An exposed phenylalanine, lying with a proline between the two active-site cysteines, marks the site on this target, a glutaredoxin from Alphaproteobacteria. The binder is an antibody Fv. Every structure and every effect on binding described here is computed, not measured.

Target: MPEIEIYTQRGCPFCVRAVALLESKKVPFKEINAPRGTQEREDAIRRSGGSTTVPQVFVGDRCLGGCDDLMSLERQGKLDAALGLGEN

Starting design: VH: QVQLVQSGAEVKKPGASVKVSCKASGYTSTKYLLHWVRQAPGQGLEWMGETISANVEPTYNEKFKGKATMTRDTSTSTAYMELSSLRSEDTAVYYCTIYLYDDDTPNYWGQGTLVTVSS VL: DIVMTQTPLSLSVTPGQPASISCRSSQSLQLSNGYSYLEWYLQKPGQSPKLLIYKDSNRYSGVPDRFSGSGSGTDFTLKISRVEAEDVGVYYCFQFGLYSSTFGQGTKLEIK

Predicted starting complex, target first:
Amino acid sequence: MPEIEIYTQRGCPFCVRAVALLESKKVPFKEINAPRGTQEREDAIRRSGGSTTVPQVFVGDRCLGGCDDLMSLERQGKLDAALGLGEN
Amino acid sequence: QVQLVQSGAEVKKPGASVKVSCKASGYTSTKYLLHWVRQAPGQGLEWMGETISANVEPTYNEKFKGKATMTRDTSTSTAYMELSSLRSEDTAVYYCTIYLYDDDTPNYWGQGTLVTVSS
Amino acid sequence: DIVMTQTPLSLSVTPGQPASISCRSSQSLQLSNGYSYLEWYLQKPGQSPKLLIYKDSNRYSGVPDRFSGSGSGTDFTLKISRVEAEDVGVYYCFQFGLYSSTFGQGTKLEIK
């Protein structure tokens, strides 16, 4: 399965919610601390195609977006598939 | 400086509906999480539900499913909450509050909208 | 839903004395990264609630350093090291949940 990665920073309520959502799916994921001004933030911006905010969630090289995007996928019933669940 | 300005107080009869608005200014992004919170007279704060965008189904406190309908108009940066089939126990101050996507800390609160339901 | 239980529900404090308010959640609020996310609010009479503490222990901008938050998992505490007259009001804890969010019942703080 492709690696699931999430870029976050301390004190970010949307990051807290995004991490909680991934945890509720019981999938392994890597959390990458990416405060403003760090290389990790620059990597998140580049990999997301220009989004400057955290969180940003990736499945391999595919960007799922931020907290609002994950919640949208969840509400539509599409998040499990996007994370690689349920199709195996 | 972000501000939330809510619509004015409403007096309604039982069985009517009311639509409370919450306009956000000083913030240009459409990415914000908005909660609705009520406070009945002499009571504590009660979370009613939230919206994250105009295109995502709101999350409701189970108590308010079927009673409240939450929507957003991104062109005017205004959120709405409609309460249907009003009863006297719906008398309360209704607050909107937001969390901004680009900020570590702030939530911002509207001034509250008093809805009074009386015959 | 996660139930948030505050104790005490009311307290009277002599000015200059400390105060402590407890908040317990029915489920752990701790995430895999070790953080627990809990907020504390003060609602002064006739006003909207104002954020005091976010992410369980961080003071919001402009909040005096006599306010502190602590705790993790299921047990959280707001402390006021020296109560002042301006601190009167009702204090709420609030959990910011994935599928629902919950306030505690509130703790009314009065000066005696």

Heavy- and light-chain residues carry the prefixes H: and L:, and target residues carry none. Numbering is sequential along each chain and follows no antibody scheme.

## Candidate 1: three loops

What do H:Y32F, L:L31M and L:Y99W do together? L:L31 lies against V16, V19, A20 and E23, L:Y99 grazes L21, S24, E74 and R75, and H:Y32 has no steady contact.

The candidate ranks lower than the start and is dropped. The methionine keeps only A20, and both new rings make only glancing contacts. Leucine may fit this helix face better, though no mutation is isolated.

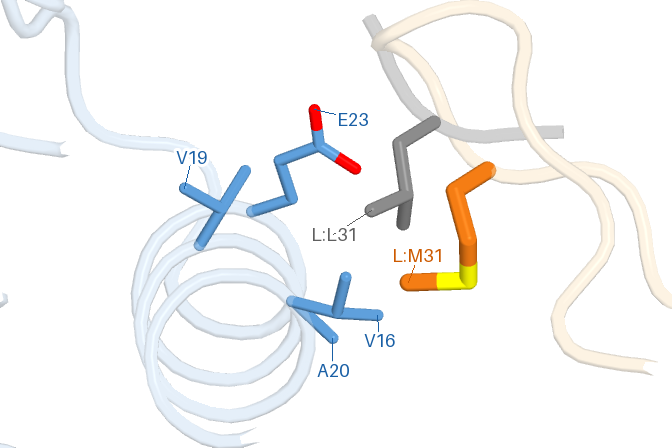
L:L31M beside V16, V19, A20 and E23, with the old side chain gray, the new one orange and target residues blue. These views use one predicted model apiece and draw its polar contacts as dashes; only those that persist from model to model count as bonds in the text.

## Candidate 2: H:31

H:K31, in CDR-H1, forms a salt bridge with D68. What follows from H:K31E?

Computed binding goes down sharply, and no reliable pose emerges. Glutamate probably replaces attraction to D68 with repulsion, so lysine stays.

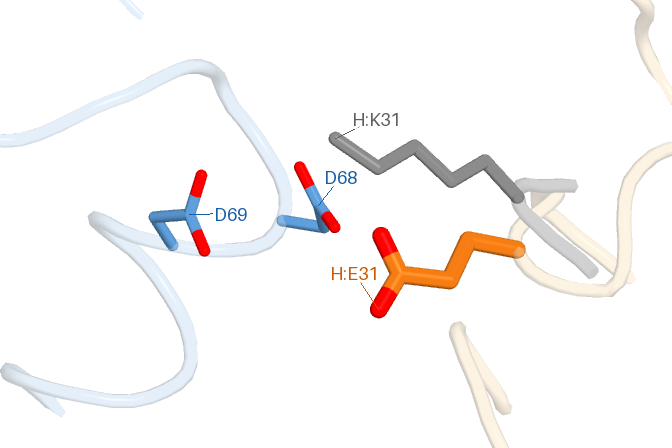
H:K31E near D68 and D69, overlaid on the earlier pose.

## Candidate 3: two leucines

H:L33 rests on F14, and L:L98 on R17, A20, L21 and M71. How do H:L33F and L:L98F fare?

The pair is predicted to impair binding and is discarded. The pose is uncertain, and either ring might be too bulky.

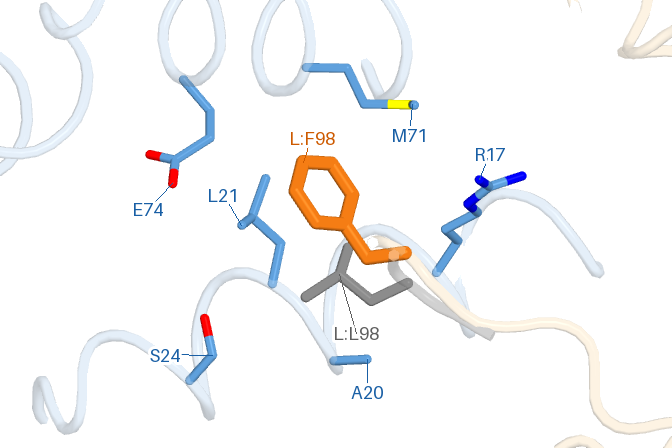
L:L98F with R17, A20, L21 and M71.

## Candidate 4: L:33

L:N33, in CDR-L1, touches and hydrogen-bonds to E31. What does L:N33V change?

The ranking hardly moves, and asparagine is retained. Valine still touches E31, so the hydrogen bond seems dispensable.

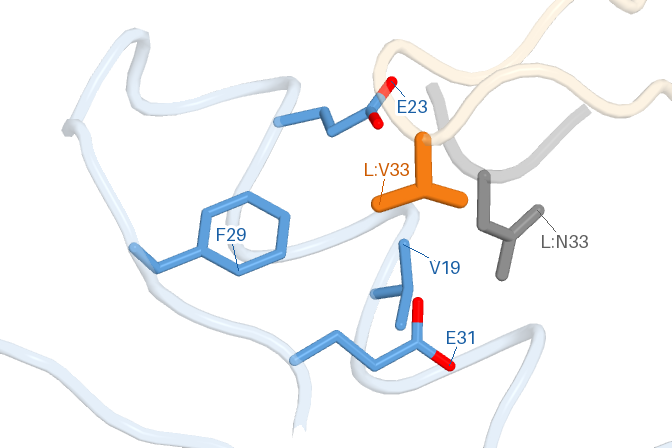
L:N33V beside E23, F29 and E31.

## Candidate 5: L:35

L:Y35, also in CDR-L1, lies against R10 and hydrogen-bonds to it. What happens with L:Y35W?

The modelled interaction gets stronger, making this the best design so far. Tryptophan gives up the hydrogen bond but reaches C15 and V16 as well as R10. Its larger ring probably buries more nonpolar surface, although heavy-chain contacts also shift.

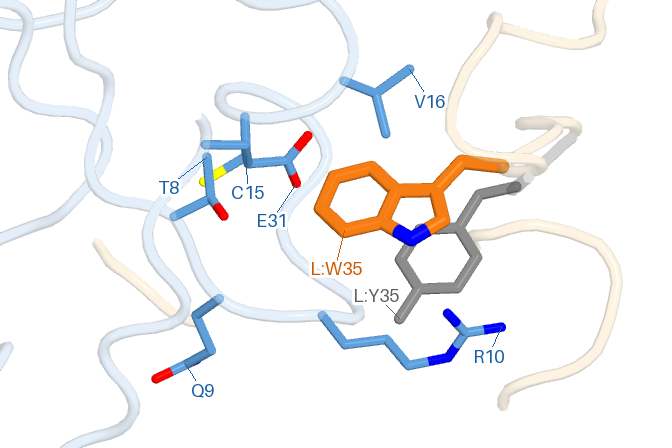
L:Y35W with R10, C15 and V16.

## Candidate 6: H:29

H:S29, in CDR-H1, makes no steady contact with the target. Does H:S29F matter?

It ranks far lower, lacks a dependable pose and is dropped. Contacts do not explain this; the ring may disturb the loop's shape.

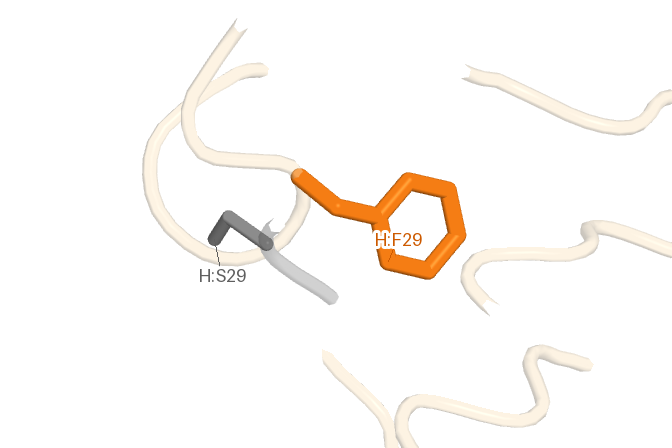
H:S29F, with no target residue close enough to draw.

## Candidate 7: L:98

In CDR-L3, L:L98 now touches R17, A20 and L21, with a backbone hydrogen bond to R75. What is the effect of L:L98E?

It is predicted to bind far worse, with no trustworthy pose, so leucine stays. A charge is probably costly to bury against A20 and L21, even with R17 nearby.

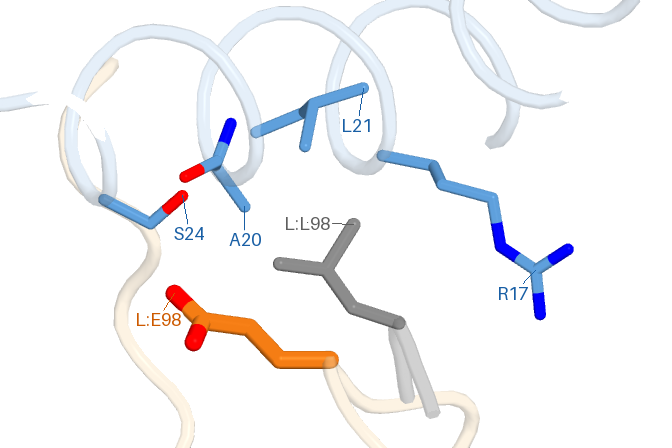
L:L98E near R17, A20 and L21, overlaid on the earlier pose.

## Candidate 8: CDR-L2 and CDR-L3

L:K55 touches G11 and sits near the like charge of R10, while L:F96 contacts F14 and R17. What comes of L:K55T with L:F96L?

Computed binding goes up, and both are carried forward. Threonine hydrogen-bonds to the G11 backbone and touches P13, while leucine keeps R17. Relief of repulsion from R10 is plausible, but the pair shares the credit.

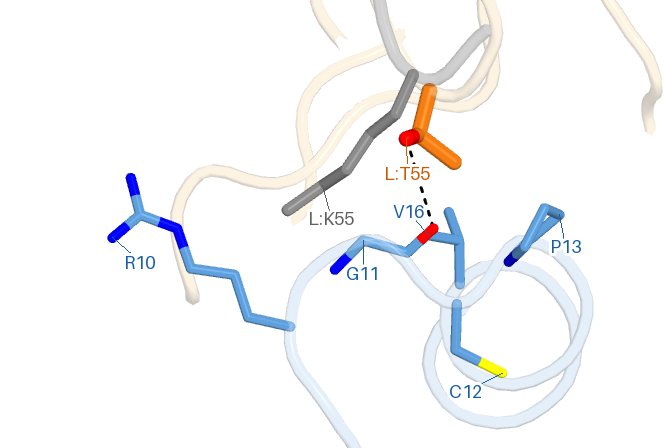
L:K55T with R10, G11 and P13.

## Candidate 9: both third loops

H:Y99 contacts F14, H:D104 forms a salt bridge with R36, and L:L98 covers A20, L21 and M71. How do H:Y99H, H:D104Y and L:L98D combine?

The modelled interaction gets much weaker, and none is kept. Histidine moves to P13, tyrosine loses the salt bridge, and aspartate only brushes R17 and A20. This fits a dislike of acid at L:98, though each mutation could contribute.

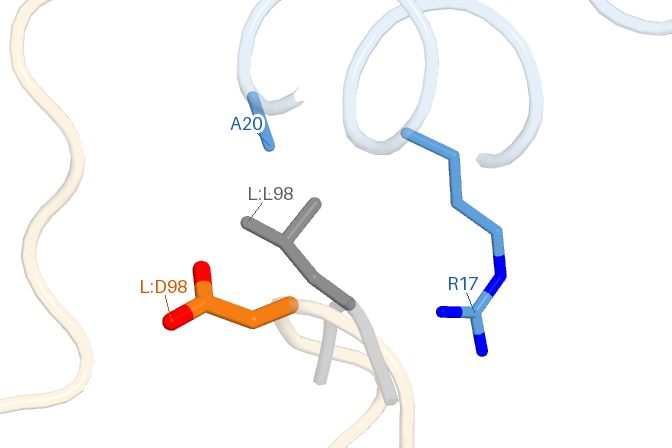
L:L98D near R17 and A20, with the old binder overlaid on the new pose.

## Candidate 10: two aromatics

H:Y101 lies against F14 and D68, and L:W35 spans T8, Q9, R10, C15 and V16. What about H:Y101Q with L:W35Y?

This ranks lower and is set aside. Glutamine keeps F14 but not D68, tyrosine retreats to R10, and the H:K31 salt bridge disappears. Losing tryptophan's reach is a likely cost, consistent with candidate 5.

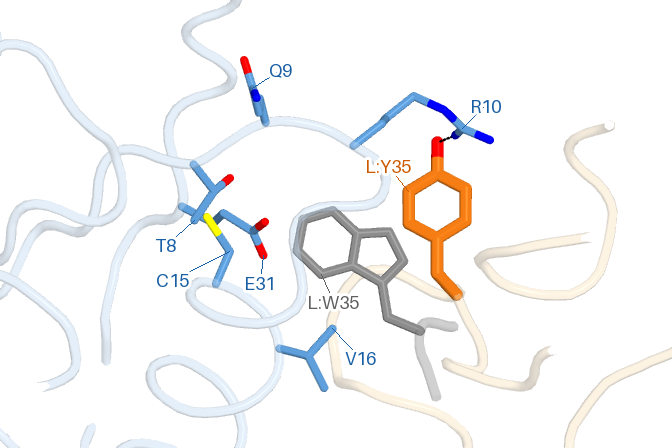
L:W35Y with R10, C15 and V16.

## Candidate 11: three leucines

H:L100 grazes F14, L:L31 covers V16, V19, A20 and E23, and L:L98 covers A20, L21 and M71. Where do H:L100H, L:L31F and L:L98M lead?

Computed binding goes down steeply, and all are discarded. With no reliable pose, the loss cannot be traced to any one of them.

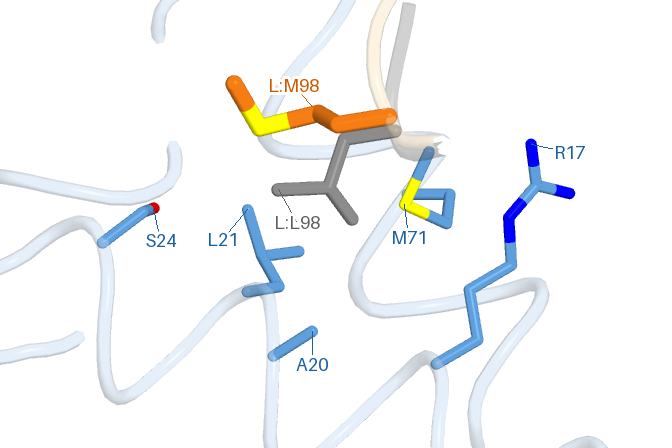
L:L98M near A20, L21 and M71, overlaid on the earlier pose.

## Candidate 12: the framework

L:Y54, a framework residue, rests on P13. What does L:Y54S do?

Predicted binding is about level, and tyrosine remains. Serine scarcely reaches P13, suggesting that this ring contributes little.

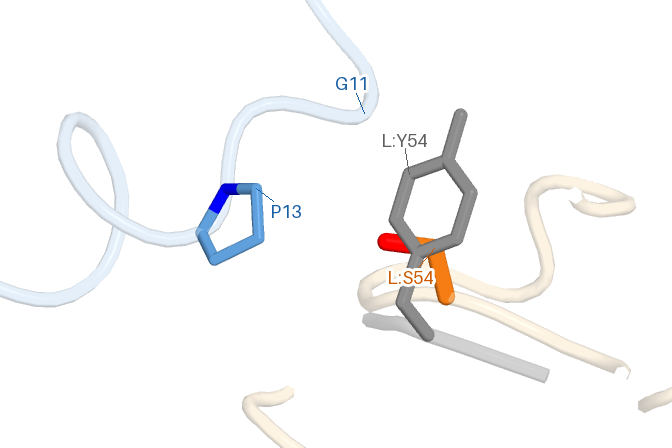
L:Y54S beside G11 and P13.

## Candidate 13: around the active site

H:Y101 touches F14 and D68, H:T105 touches P13 and F14, and L:Y37 touches P13 and V16. What results from H:Y101P, H:T105F and L:Y37R?

The set is predicted to improve binding and becomes the best design so far. Phenylalanine covers Q9, G11, C12 and P13, proline keeps F14, and arginine keeps V16. Broader coverage of the active-site loop may be the reason, but no mutation is tested alone.

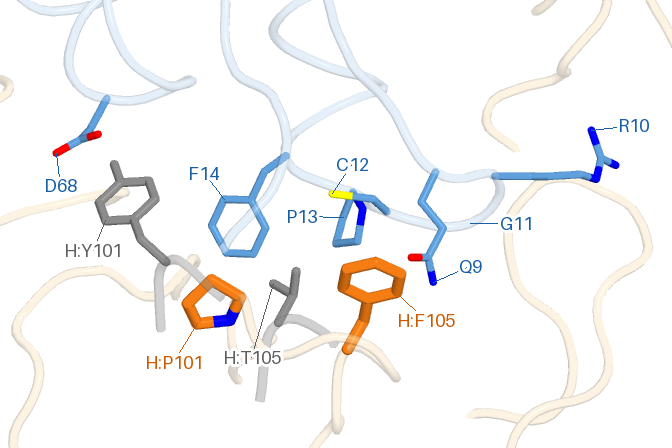
H:T105F and H:Y101P with G11, C12, P13 and F14.

## Candidate 14: H:100

H:L100, in CDR-H3, only skims F14. Does H:L100T make a difference?

The candidate ranks about the same and is not adopted. Threonine skims F14 too, so this side chain seems peripheral.

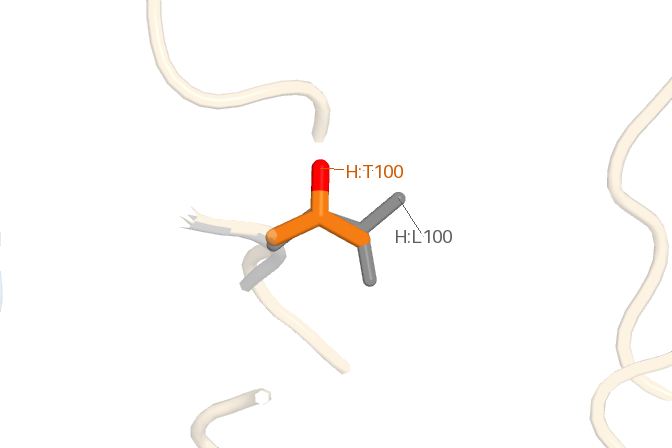
H:L100T, with no target residue near enough to show.

## Candidate 15: across both chains

H:Y32 brushes F14, L:S57 hydrogen-bonds to R10, and L:L96 now touches P13. How do H:Y32R, L:S57Y and L:L96I perform?

Computed binding holds steady, and none is carried forward. Arginine still brushes F14, tyrosine loses R10, and isoleucine shifts to V16. The hydrogen bonds around R10 rearrange, so they may be partly interchangeable.

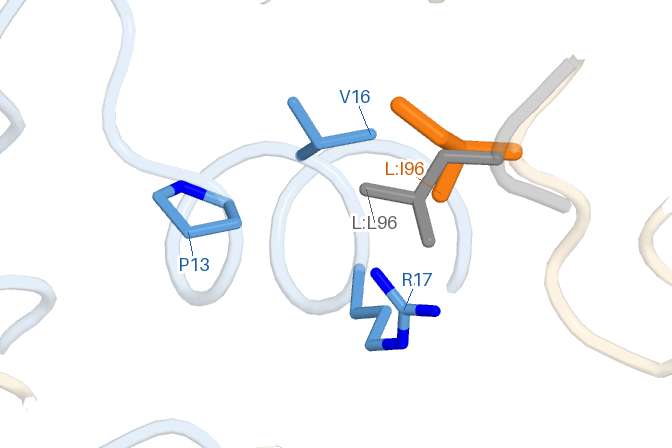
L:L96I with P13, V16 and R17.

## Candidate 16: L:31

L:L31 still sits against V16, V19, A20 and E23. What does L:L31F do on its own?

The modelled interaction gets far weaker, so leucine stays. The ring keeps all but V19, a small change that hardly explains the drop. Contacts elsewhere with R10, R17 and E23 also go, hinting at a poor steric fit. This mutation could also account for candidate 11.

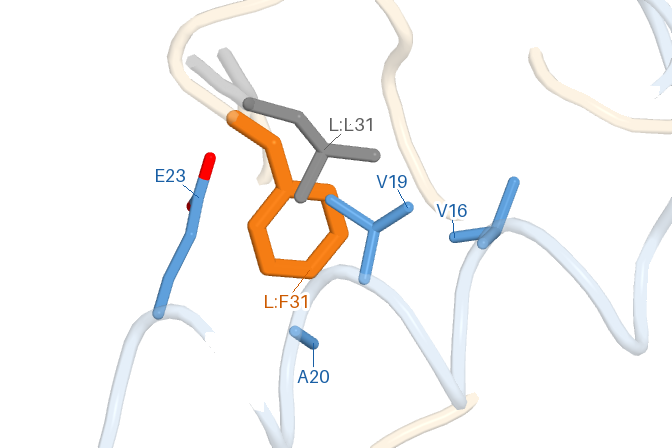
L:L31F against V16, V19, A20 and E23.

## Candidate 17: L:96

L:L96 rests on P13. What happens when L:L96F restores the starting residue?

The ranking is essentially unchanged, and leucine is kept. Phenylalanine adds V16, while neighboring backbone hydrogen bonds to R17 are lost. This hints that L:K55T drove the gain in candidate 8, though the surroundings have since changed.

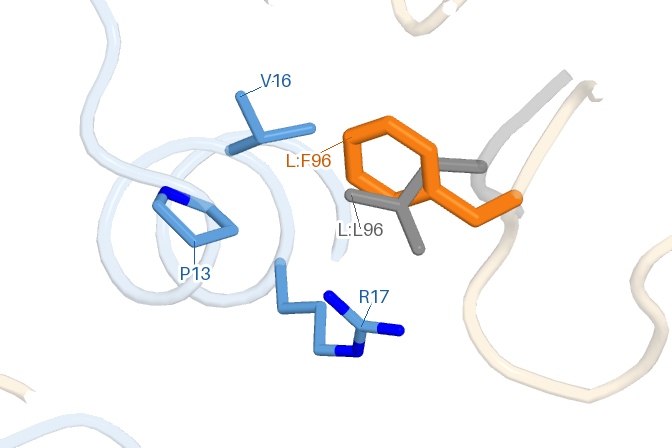
L:L96F with P13, V16 and R17.

## What this target wants

The best design overall is candidate 13, carrying H:Y101P, H:T105F, L:Y35W, L:Y37R, L:K55T and L:F96L. It ranks far higher than the start, and its interface is predicted with confidence.

Final design: VH: QVQLVQSGAEVKKPGASVKVSCKASGYTSTKYLLHWVRQAPGQGLEWMGETISANVEPTYNEKFKGKATMTRDTSTSTAYMELSSLRSEDTAVYYCTIYLPDDDFPNYWGQGTLVTVSS VL: DIVMTQTPLSLSVTPGQPASISCRSSQSLQLSNGWSRLEWYLQKPGQSPKLLIYTDSNRYSGVPDRFSGSGSGTDFTLKISRVEAEDVGVYYCFQLGLYSSTFGQGTKLEIK

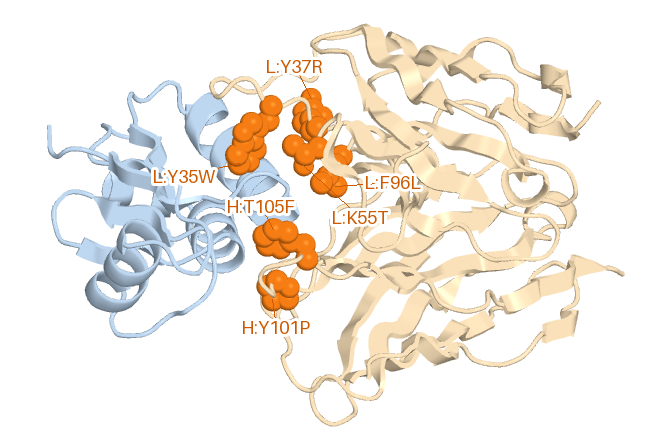
The final complex, with the target pale blue, the binder pale orange and side chains that differ from the start as orange spheres.

The predictions favor broad nonpolar cover over the active site. Tryptophan at L:35, reaching from R10 to V16, has the clearest support. Phenylalanine at H:105 covers G11 to P13, though its gain was shared, and H:L33, H:Y99 and H:P101 surround F14. On the adjoining helix, the predictions favor leucine at L:31 and L:98, since every candidate replacing either ranks lower.

Around this core, they favor complementary charge: lysine at H:31 for D68, and probably a small neutral residue at L:55 near R10. H:E50 and L:D56 pair with R17 and R10, but are untested. L:33, L:54, L:96 and H:100 tolerate the substitutions tried. The changes to avoid are acids at H:31 or L:98, and phenylalanine at L:31 or H:29.